Client: The site has an aspartate on a strand, surrounded by largely hydrophobic side chains. What protein is this?

Consultant: A DUF2004 domain-containing protein from Bacteroidota, possibly just one domain of it. Every structure and binding outcome here is a computer prediction, not a measurement.

Client: The target sequence is: MEQFELPYFGKVDVDRLTEEQEYMEIDFQGRKVILMWFAEEINETYFQNAKTILDDLDTFDKNNLSLLYQEFDNSEDKTVLEYLEYHLEEMHEKFTKIIGDSSTKSEKTQKLLHALKLKAIAFHDDEIVPDYVLNQEISDQVLGIYINENLEKRIAWES

The starting binder, a nanobody, is: QVQLQESGGGLVQAGGSLRLSCAASGRYVRVLSMGWFRQAPGKEREFVTAIRGRRGDTNYADSVKGRFTISRDNAKNTAYLQMNSLKPEDTAVYYCAGEILIFYRGPDPHDYWGQGTQVTVSS

The two are predicted to dock like this:
């Protein structure tokens, strides 16, 4: 039975994870972010990927946001754009502070795009999944970034 | 919104078998325990079985021990109830119940119930 040491989680023995190690809230940039451990078996590659992510959440977050900003303009996959337009159309009054004086739909969605925040990171057997949201308290709609063992990323709109 | 989705009920002859399943939906959920209660017409709802924890500690009502087996698939947030050697007195609506932690509602788990599925055992 291998033991690993990870930031926040400490010594991780996957066969003997405590409830505290399977779910925890951490303070990130003055906000609560949730770490959720679902993986039951890990190998060295997975451990190193998880450690790299957890050692520098700030860089991880910035890289993920950069990807979401790029994907907003993706004409072949409008997942990010449609996620933002949904919130603009269905929950406009809840985002008036962020939208401010914006006059166009394009300007409003740009402001929402830059308001996305990291909510949670789920650690699954095959993938590590950070979730991004506009407001944890208001919407159950998330943009998940699914990161495989080769660190390849795909984006999905989930609820 | 977290829901418990039940399936597997139906009509079976005495001595037969059925398998019930109960899946907890939701992205940010951790299922601490799952189980079944049942309610026959005109009677109070009664405990049947539950499975708790990642390792799957089980508990059974005396009336079903040796005939029913509960298990869980943690990756799918799903519990299964294998019901063997069914008797007419097992006829009831079976309700899935779960103790579920939803992280956006704070650190405390809450109880959830399925809609129920009819199990009818004919003689």
């Amino acid at each position: 039975m291998e033991q690993f040491e990870l930031p926040y989680f400490g010594k991780v023995d996957v066969d003997r994870l405590t409830e505290e190690q399977e779910y925890m809230e951490i303070d990130f940039q003055g906000r609560k972010v949730i770490l959720m451990w679902f993986a039951e078996e890990i190998n060295e590659t997975y451990f190193q990927n998880a450690k790299t992510i957890l050692d520098d959440l700030d860089t991880f977050d910035k890289n993920n946001l950069s990807l979401l900003y790029q994907e907003f303009d993706n004409s072949e996959d409008k997942t990010v754009l449609e996620y933002l337009e949904y919130h603009l159309e269905e929950m406009h009054e809840k985002f008036t502070k962020i939208i401010g004086d914006s006059s166009t739909k394009s300007e409003k969605t740009q402001k929402l795009l830059h308001a996305l925040k990291l909510k949670a990171i789920a650690f699954h057997d095959d993938e590590i999944v950070p979730d991004y949201v506009l407001n944890q308290e208001i919407s159950d709609q998330v943009l998940g970034i699914y990161i495989n063992e080769n660190l390849e990323k795909r984006i999905a709109w989930e609820s | 919104q977290v829901q418990l989705q039940e399936s597997g009920g139906g009509l079976v002859q005495a001595g037969g078998s059925l398998r019930l399943s109960c899946a907890a939906s939701g992205r940010y959920v951790r299922v601490l325990s799952m189980g079944w209660f049942r309610q026959a017409p005109g009677k109070e709802r009664e405990f049947v079985t539950a499975i708790r924890g990642r390792r799957g500690d089980t508990n059974y009502a005396d009336s079903v021990k040796g005939r029913f087996t509960i298990s869980r698939d943690n990756a799918k947030n799903t519990a299964y109830l294998q019901m063997n050697s069914l008797k007419p007195e097992d006829t009831a609506v079976y309700y899935c119940a779960g103790e579920i932690l939803i992280f956006y509602r704070g650190p405390d788990p809450h109880d959830y119930w399925g809609q129920g599925t009819q199990v009818t055992v004919s003689s």

Consultant: Numbering runs sequentially along each chain, without an antibody scheme. The aspartate is target Asp131. Mutations are all in the binder, and each variant is compared with the working design, the best so far.

Client: Is the Arg27Gln, Leu101Phe variant predicted to be the better binder?

Consultant: No, predicted worse. In CDR1, Arg27 forms a salt bridge with target Asp131 and a hydrogen bond with Tyr146; in CDR3, Leu101 rests against target Tyr23. Glutamine cannot supply that charge, but the variant has no reliable pose, and either mutation could be responsible.

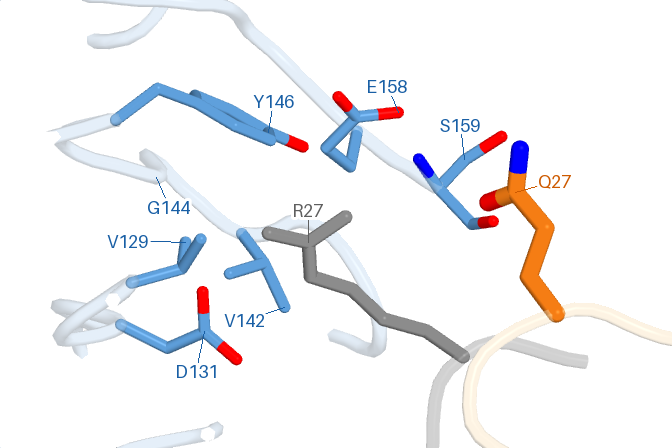
Arg27Gln near target Asp131, Tyr146 and Glu158, with the old side chain gray, the new one orange and target residues blue. In every panel, a dashed line is a polar contact in that particular model; the text goes by what most predictions agree on, which may be fewer bonds.

Client: Is Leu101Arg harmful or helpful?

Consultant: Helpful, according to the prediction. Where leucine meets only target Tyr23, arginine makes salt bridges with Glu19 and Glu22, so positive charge seems to suit this acidic helical patch. Binder Tyr28 and Phe103 also pick up target Phe38. This becomes the working design.

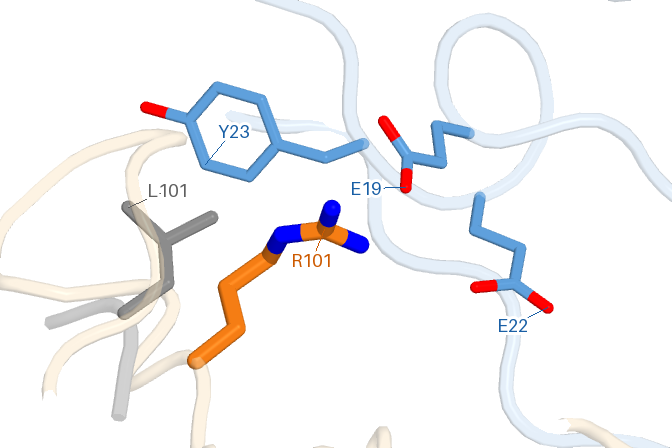
Leu101Arg with target Glu19, Glu22 and Tyr23.

Client: How would you characterise the impact of Arg54Lys on the bound state?

Consultant: It is predicted to be essentially unaltered. This CDR2 residue keeps its salt bridge to target Glu22, while its hydrogen bond moves from the target backbone at Val14 to Leu17. Either positive side chain apparently serves. The working design keeps arginine.

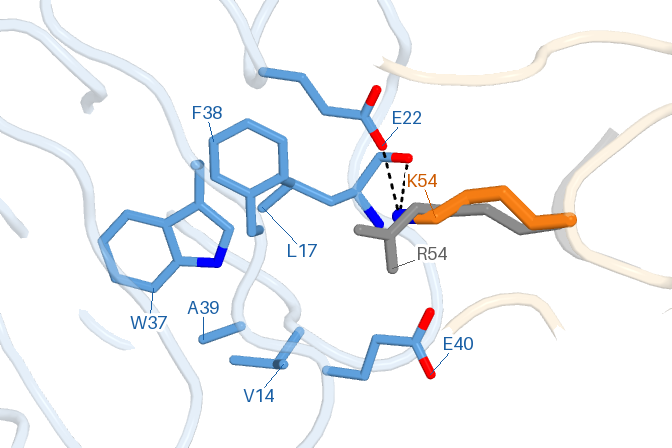
Arg54Lys with target Val14, Leu17 and Glu22.

Client: Does Tyr28His leave binding unchanged?

Consultant: No, predicted binding goes up. Both CDR1 rings lie against target Met36, Phe38, Ala122 and His124 and hydrogen-bond to Asp131. Histidine adds a hydrogen bond to His124 and contact with Val129, so a smaller ring with two polar nitrogens may fit better. Binder Tyr104 also gains target Lys119. His28 is carried forward.

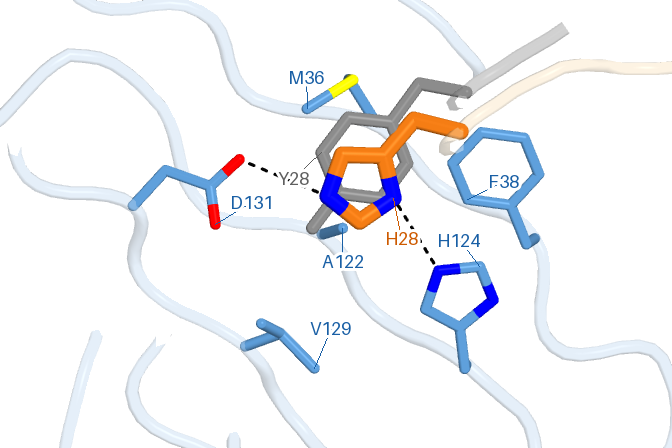
Tyr28His with target Phe38, His124, Val129 and Asp131.

Client: If we swap in Arg27Asn and Gly106Asn, does the binder hold on any differently?

Consultant: Yes, its predicted hold is far weaker, and no dependable pose emerges. Asparagine is too short and neutral to reproduce Arg27's salt bridge with target Asp131. Gly106 only grazes target Tyr23, though it might matter for CDR3's shape. The two effects cannot be separated.

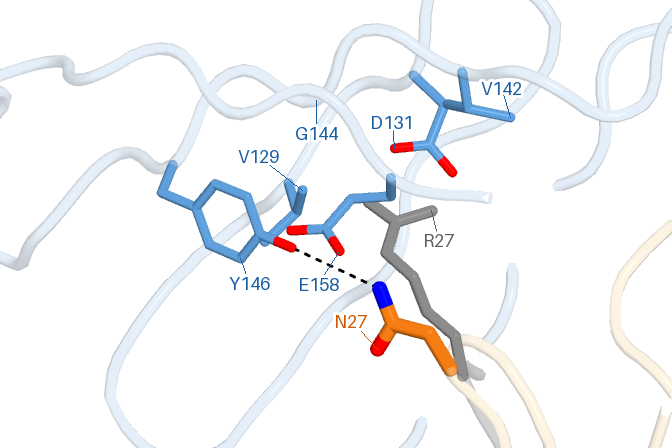
Arg27Asn with target Asp131, Tyr146 and Glu158.

Client: Do Arg27His and His28Tyr make the binder stick better?

Consultant: No, they make predicted binding much worse, with no trustworthy placement. Position 28 returns to the less favored tyrosine, while a short, mostly neutral histidine replaces the arginine that reaches target Asp131 and Tyr146. Both may contribute.

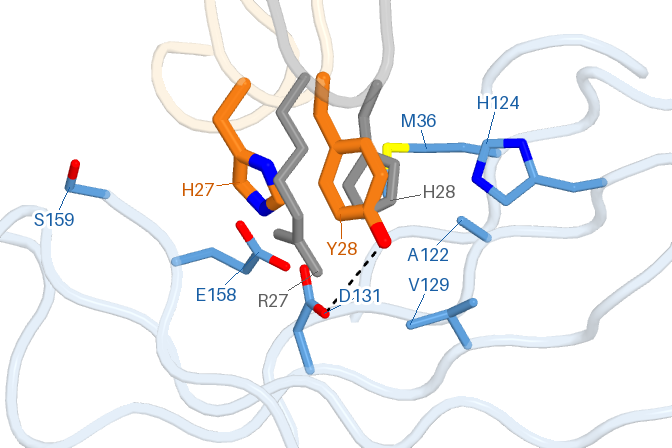
His28Tyr and Arg27His with target His124, Asp131 and Glu158.

Client: Is the Arg27Pro variant predicted to bind better?

Consultant: No, predicted far worse. Proline keeps contact with target Glu158 but loses the bonds to Asp131 and Tyr146. Binder Arg30 also loses its links to target Glu22 and the Phe38 backbone. This isolates position 27, although proline may distort CDR1 as well as remove its charge.

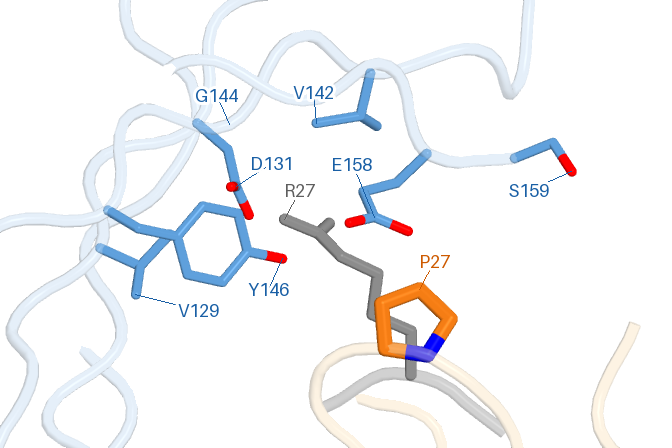
Arg27Pro with target Asp131, Tyr146 and Glu158.

Client: Does Tyr104Lys harm or help?

Consultant: It harms predicted binding. This CDR3 tyrosine lies against target Met36, Lys119, Ala120 and Gln136 and hydrogen-bonds to Asp131. Lysine trades all that for a hydrogen bond to the target's Ser159 backbone. Even near an aspartate, positive charge seems a poor substitute for the ring.

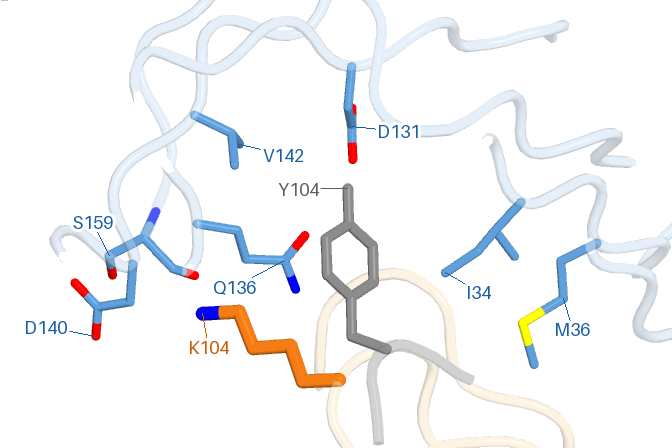
Tyr104Lys with target Met36, Asp131, Gln136 and Ser159.

Client: What do Arg54Lys and Phe103Met together do to the bound state?

Consultant: They stabilise it in the prediction. Phe103 touches target Tyr23, Met36 and Phe38; methionine gives up Tyr23 but adds Ile34, Ala120 and Ala122, plausibly because a flexible chain follows this hydrophobic surface better. Lys54 lacks arginine's salt bridges to target Glu22 and Glu40. Its earlier neutral result points toward methionine as the cause, though that was in a different background. Both enter the working design.

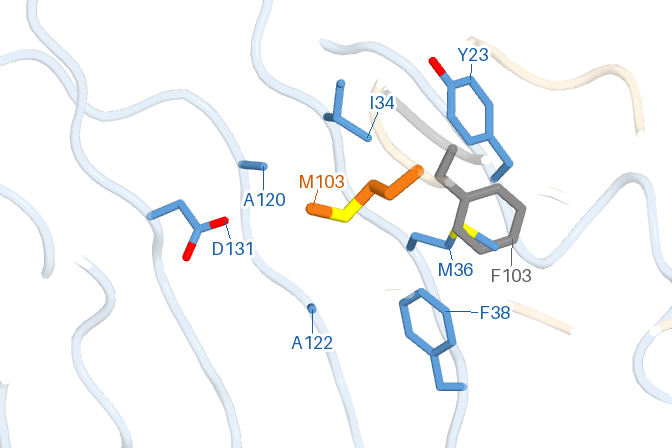
Phe103Met with target Ile34, Met36, Phe38, Ala120 and Ala122.

Client: Does Arg101Pro leave binding as it is?

Consultant: No, predicted binding drops sharply. Arg101 pairs with target Glu22, hydrogen-bonds to the Glu19 backbone and leans on Tyr23 and Met36. Proline makes no lasting contact, and binder Met103 loses target Ile34. As with leucine, the missing charge probably matters, and proline may also bend the loop.

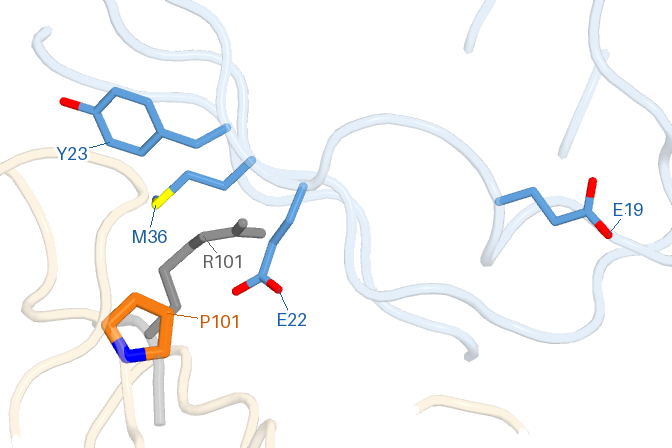
Arg101Pro with target Glu19, Glu22, Tyr23 and Met36.

Client: With Met103Asn and Gly106Thr, does the binder grip any differently?

Consultant: Yes, it is expected to lose much of its hold. Short, polar asparagine seems ill suited to methionine's place among target Ile34, Met36 and Phe38, while threonine could restrict the loop. Without a credible pose, both remain conjecture.

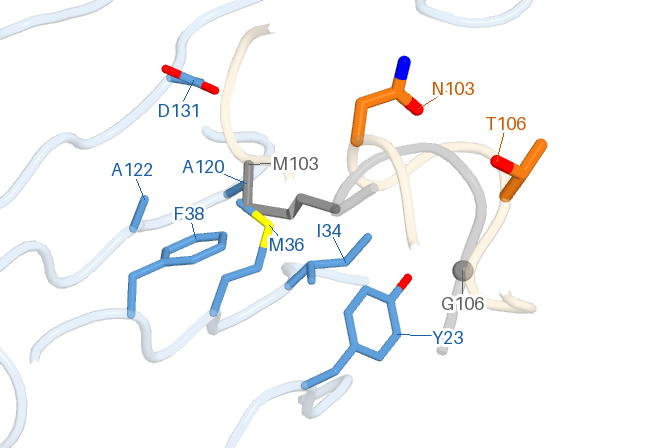
Met103Asn and Gly106Thr with target Tyr23, Ile34, Met36 and Phe38.

Client: Do Leu32Phe and Pro107Ile make it stick better?

Consultant: No, modelled binding worsens. In CDR1, Leu32 sits against target Glu19, whereas phenylalanine only brushes Glu22. In CDR3, isoleucine keeps proline's contact with target Tyr23 and adds Glu19. Binder Arg30 loses target Met36 and framework Asn74 loses target Glu40, suggesting a shifted fit that I cannot assign to either mutation.

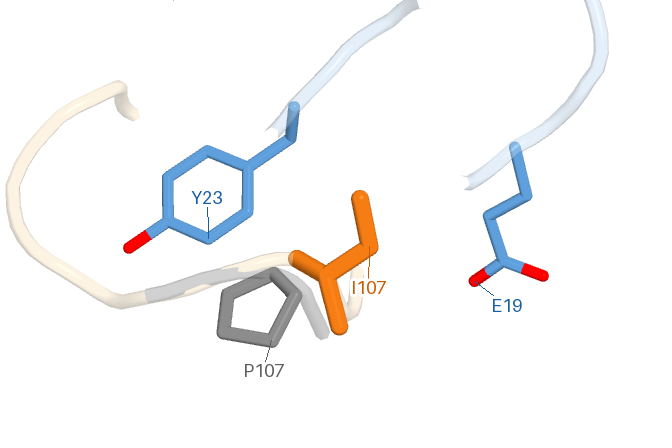
Pro107Ile with target Glu19 and Tyr23.

Client: Is the His28Tyr, Met103Ile variant predicted to be the better binder?

Consultant: No, predicted far worse, with no settled pose. Tyrosine replaces the histidine bonded to target His124, and branched isoleucine may not follow the hydrophobic surface as methionine does. Earlier designs tolerate Tyr28, which casts suspicion on isoleucine or the combination.

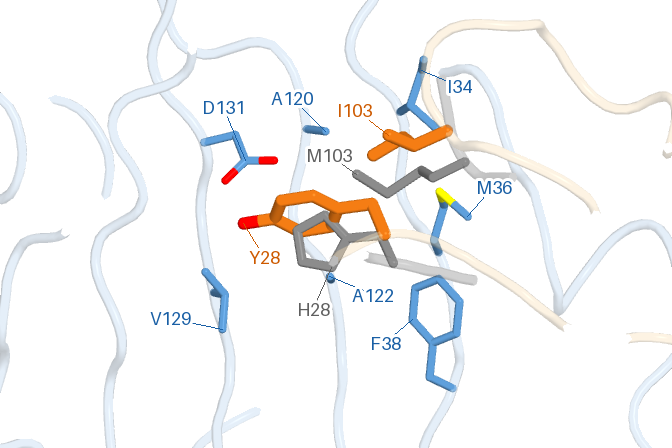
His28Tyr and Met103Ile with target Ile34, Met36, Phe38 and Asp131.

Client: Is Tyr104Asp harmful or helpful?

Consultant: Very harmful, the prediction says. Tyrosine's broad packing shrinks to a contact with target Met36, and its hydrogen bond to target Asp131 gives way to two negative charges close together. Repulsion would explain why this fares worse than the lysine substitution.

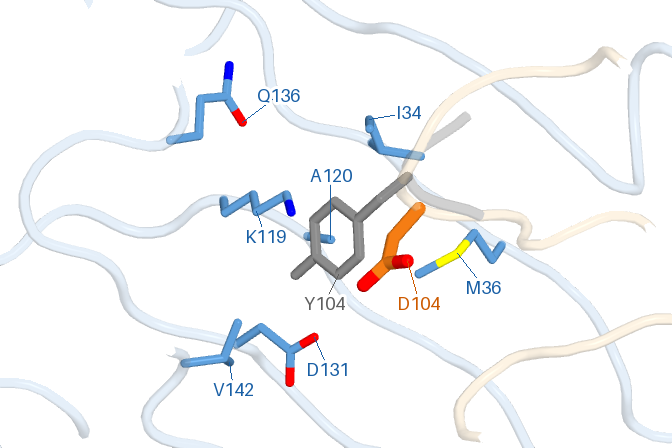
Tyr104Asp with target Met36, Lys119 and Asp131.

Client: How do Lys54Gly and Gly106Ser affect the bound state?

Consultant: It is predicted to be strongly destabilised, with no reliable pose. The contacts do not explain this: Lys54 merely skims target Val14, Asp15, Leu17 and Glu22, and Gly106 skims Tyr23. Altered loop shape or lost charge is possible.

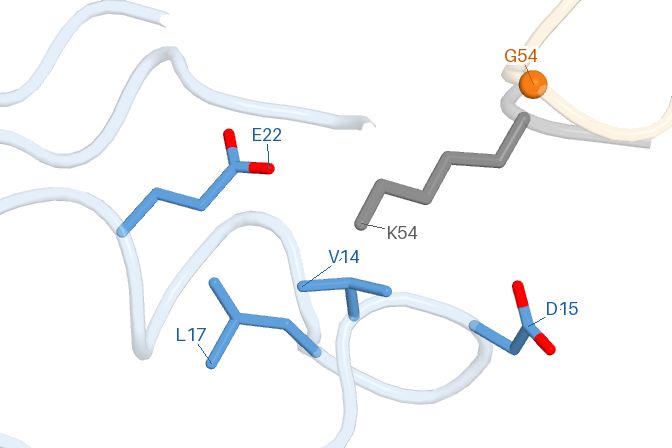
Lys54Gly, with the variant laid onto the earlier design's pose, near target Val14, Asp15, Leu17 and Glu22.

Client: Do Val29Ser and Tyr104Phe leave binding unchanged?

Consultant: No, computed binding goes down. Position 29 hardly meets target Phe38 either way. Phenylalanine retains most of tyrosine's packing, exchanging target Ile34 for Val142, but has no hydroxyl to bond with Asp131. That is a plausible cause, although serine could also unsettle CDR1.

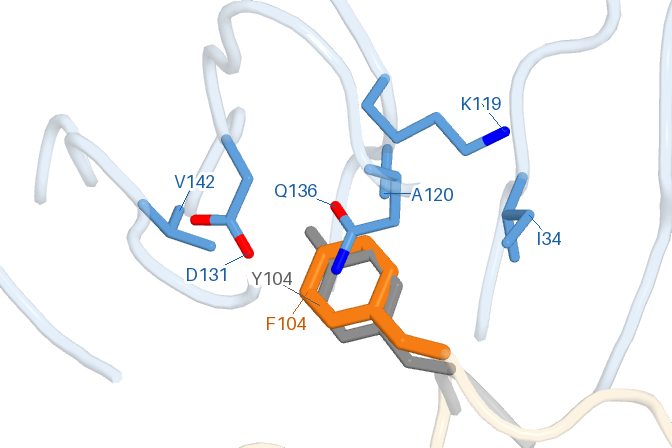
Tyr104Phe with target Ile34, Asp131 and Val142.

Client: If we swap in Pro107Gln, does the hold change?

Consultant: Yes, it is predicted to loosen. Both residues touch target Tyr23, but binder Arg101 loses its salt bridge to target Glu22, and binder Leu32 loses target Glu19. Proline's rigidity may help position its neighbours.

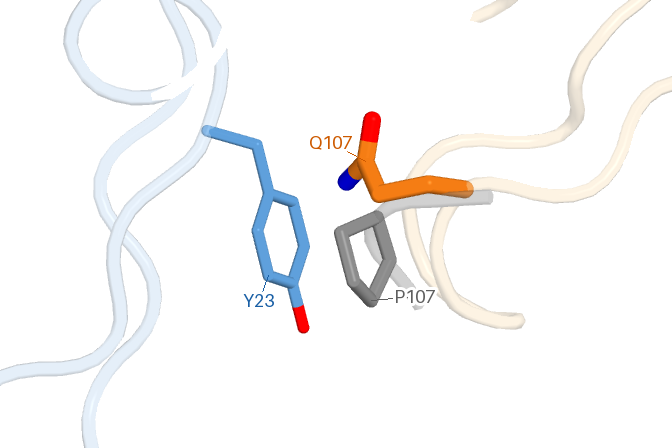
Pro107Gln with target Tyr23.

Client: Do Arg27Gln and Arg30Phe make the binder stick better?

Consultant: No, predicted binding is much worse. Gln27 retains the hydrogen bond to target Tyr146 but not the salt bridge to Asp131. Phe30 touches target Gln21 and Phe38, forfeiting arginine's salt bridges to Glu22 and Glu40. The lost charges probably matter, in unknown proportions.

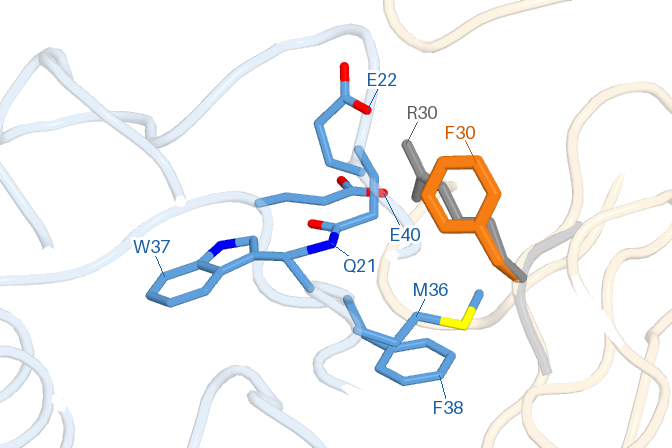
Arg30Phe with target Gln21, Glu22, Phe38 and Glu40.

Client: Which design comes out best overall?

Consultant: The one carrying Tyr28His, Arg54Lys, Leu101Arg and Phe103Met. It is predicted to bind far better than the start, with moderate confidence in the modelled interface.

Its sequence is: QVQLQESGGGLVQAGGSLRLSCAASGRHVRVLSMGWFRQAPGKEREFVTAIRGKRGDTNYADSVKGRFTISRDNAKNTAYLQMNSLKPEDTAVYYCAGEIRIMYRGPDPHDYWGQGTQVTVSS

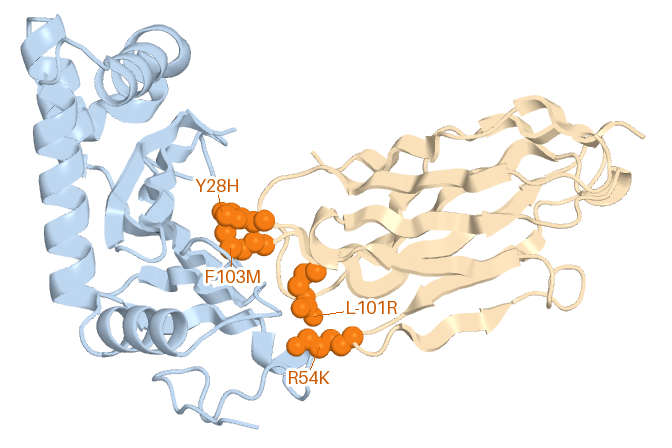
The whole final complex, with the target pale blue, the binder pale orange and side chains that differ from the start as orange spheres.

Client: What does this target want from a binder?

Consultant: The predictions favor positive charge at the acidic spots and close packing between them. Binder Arg27 pairs with target Asp131, and binder Arg101 and Arg30 with target Glu22, though Arg30 is never changed alone. Around target Asp131, they also favor hydrogen-bonding rings on the binder: histidine at 28 and tyrosine at 104. Flexible, hydrophobic methionine at binder position 103 appears to suit target Ile34, Met36 and Phe38, while 54 accepts lysine or arginine.

They disfavor proline at binder positions 27 and 101, replacing Pro107, and a charged residue at 104, especially a negative one. Keeping binder Gly106 is prudent, although every variant that changes it also carries another mutation.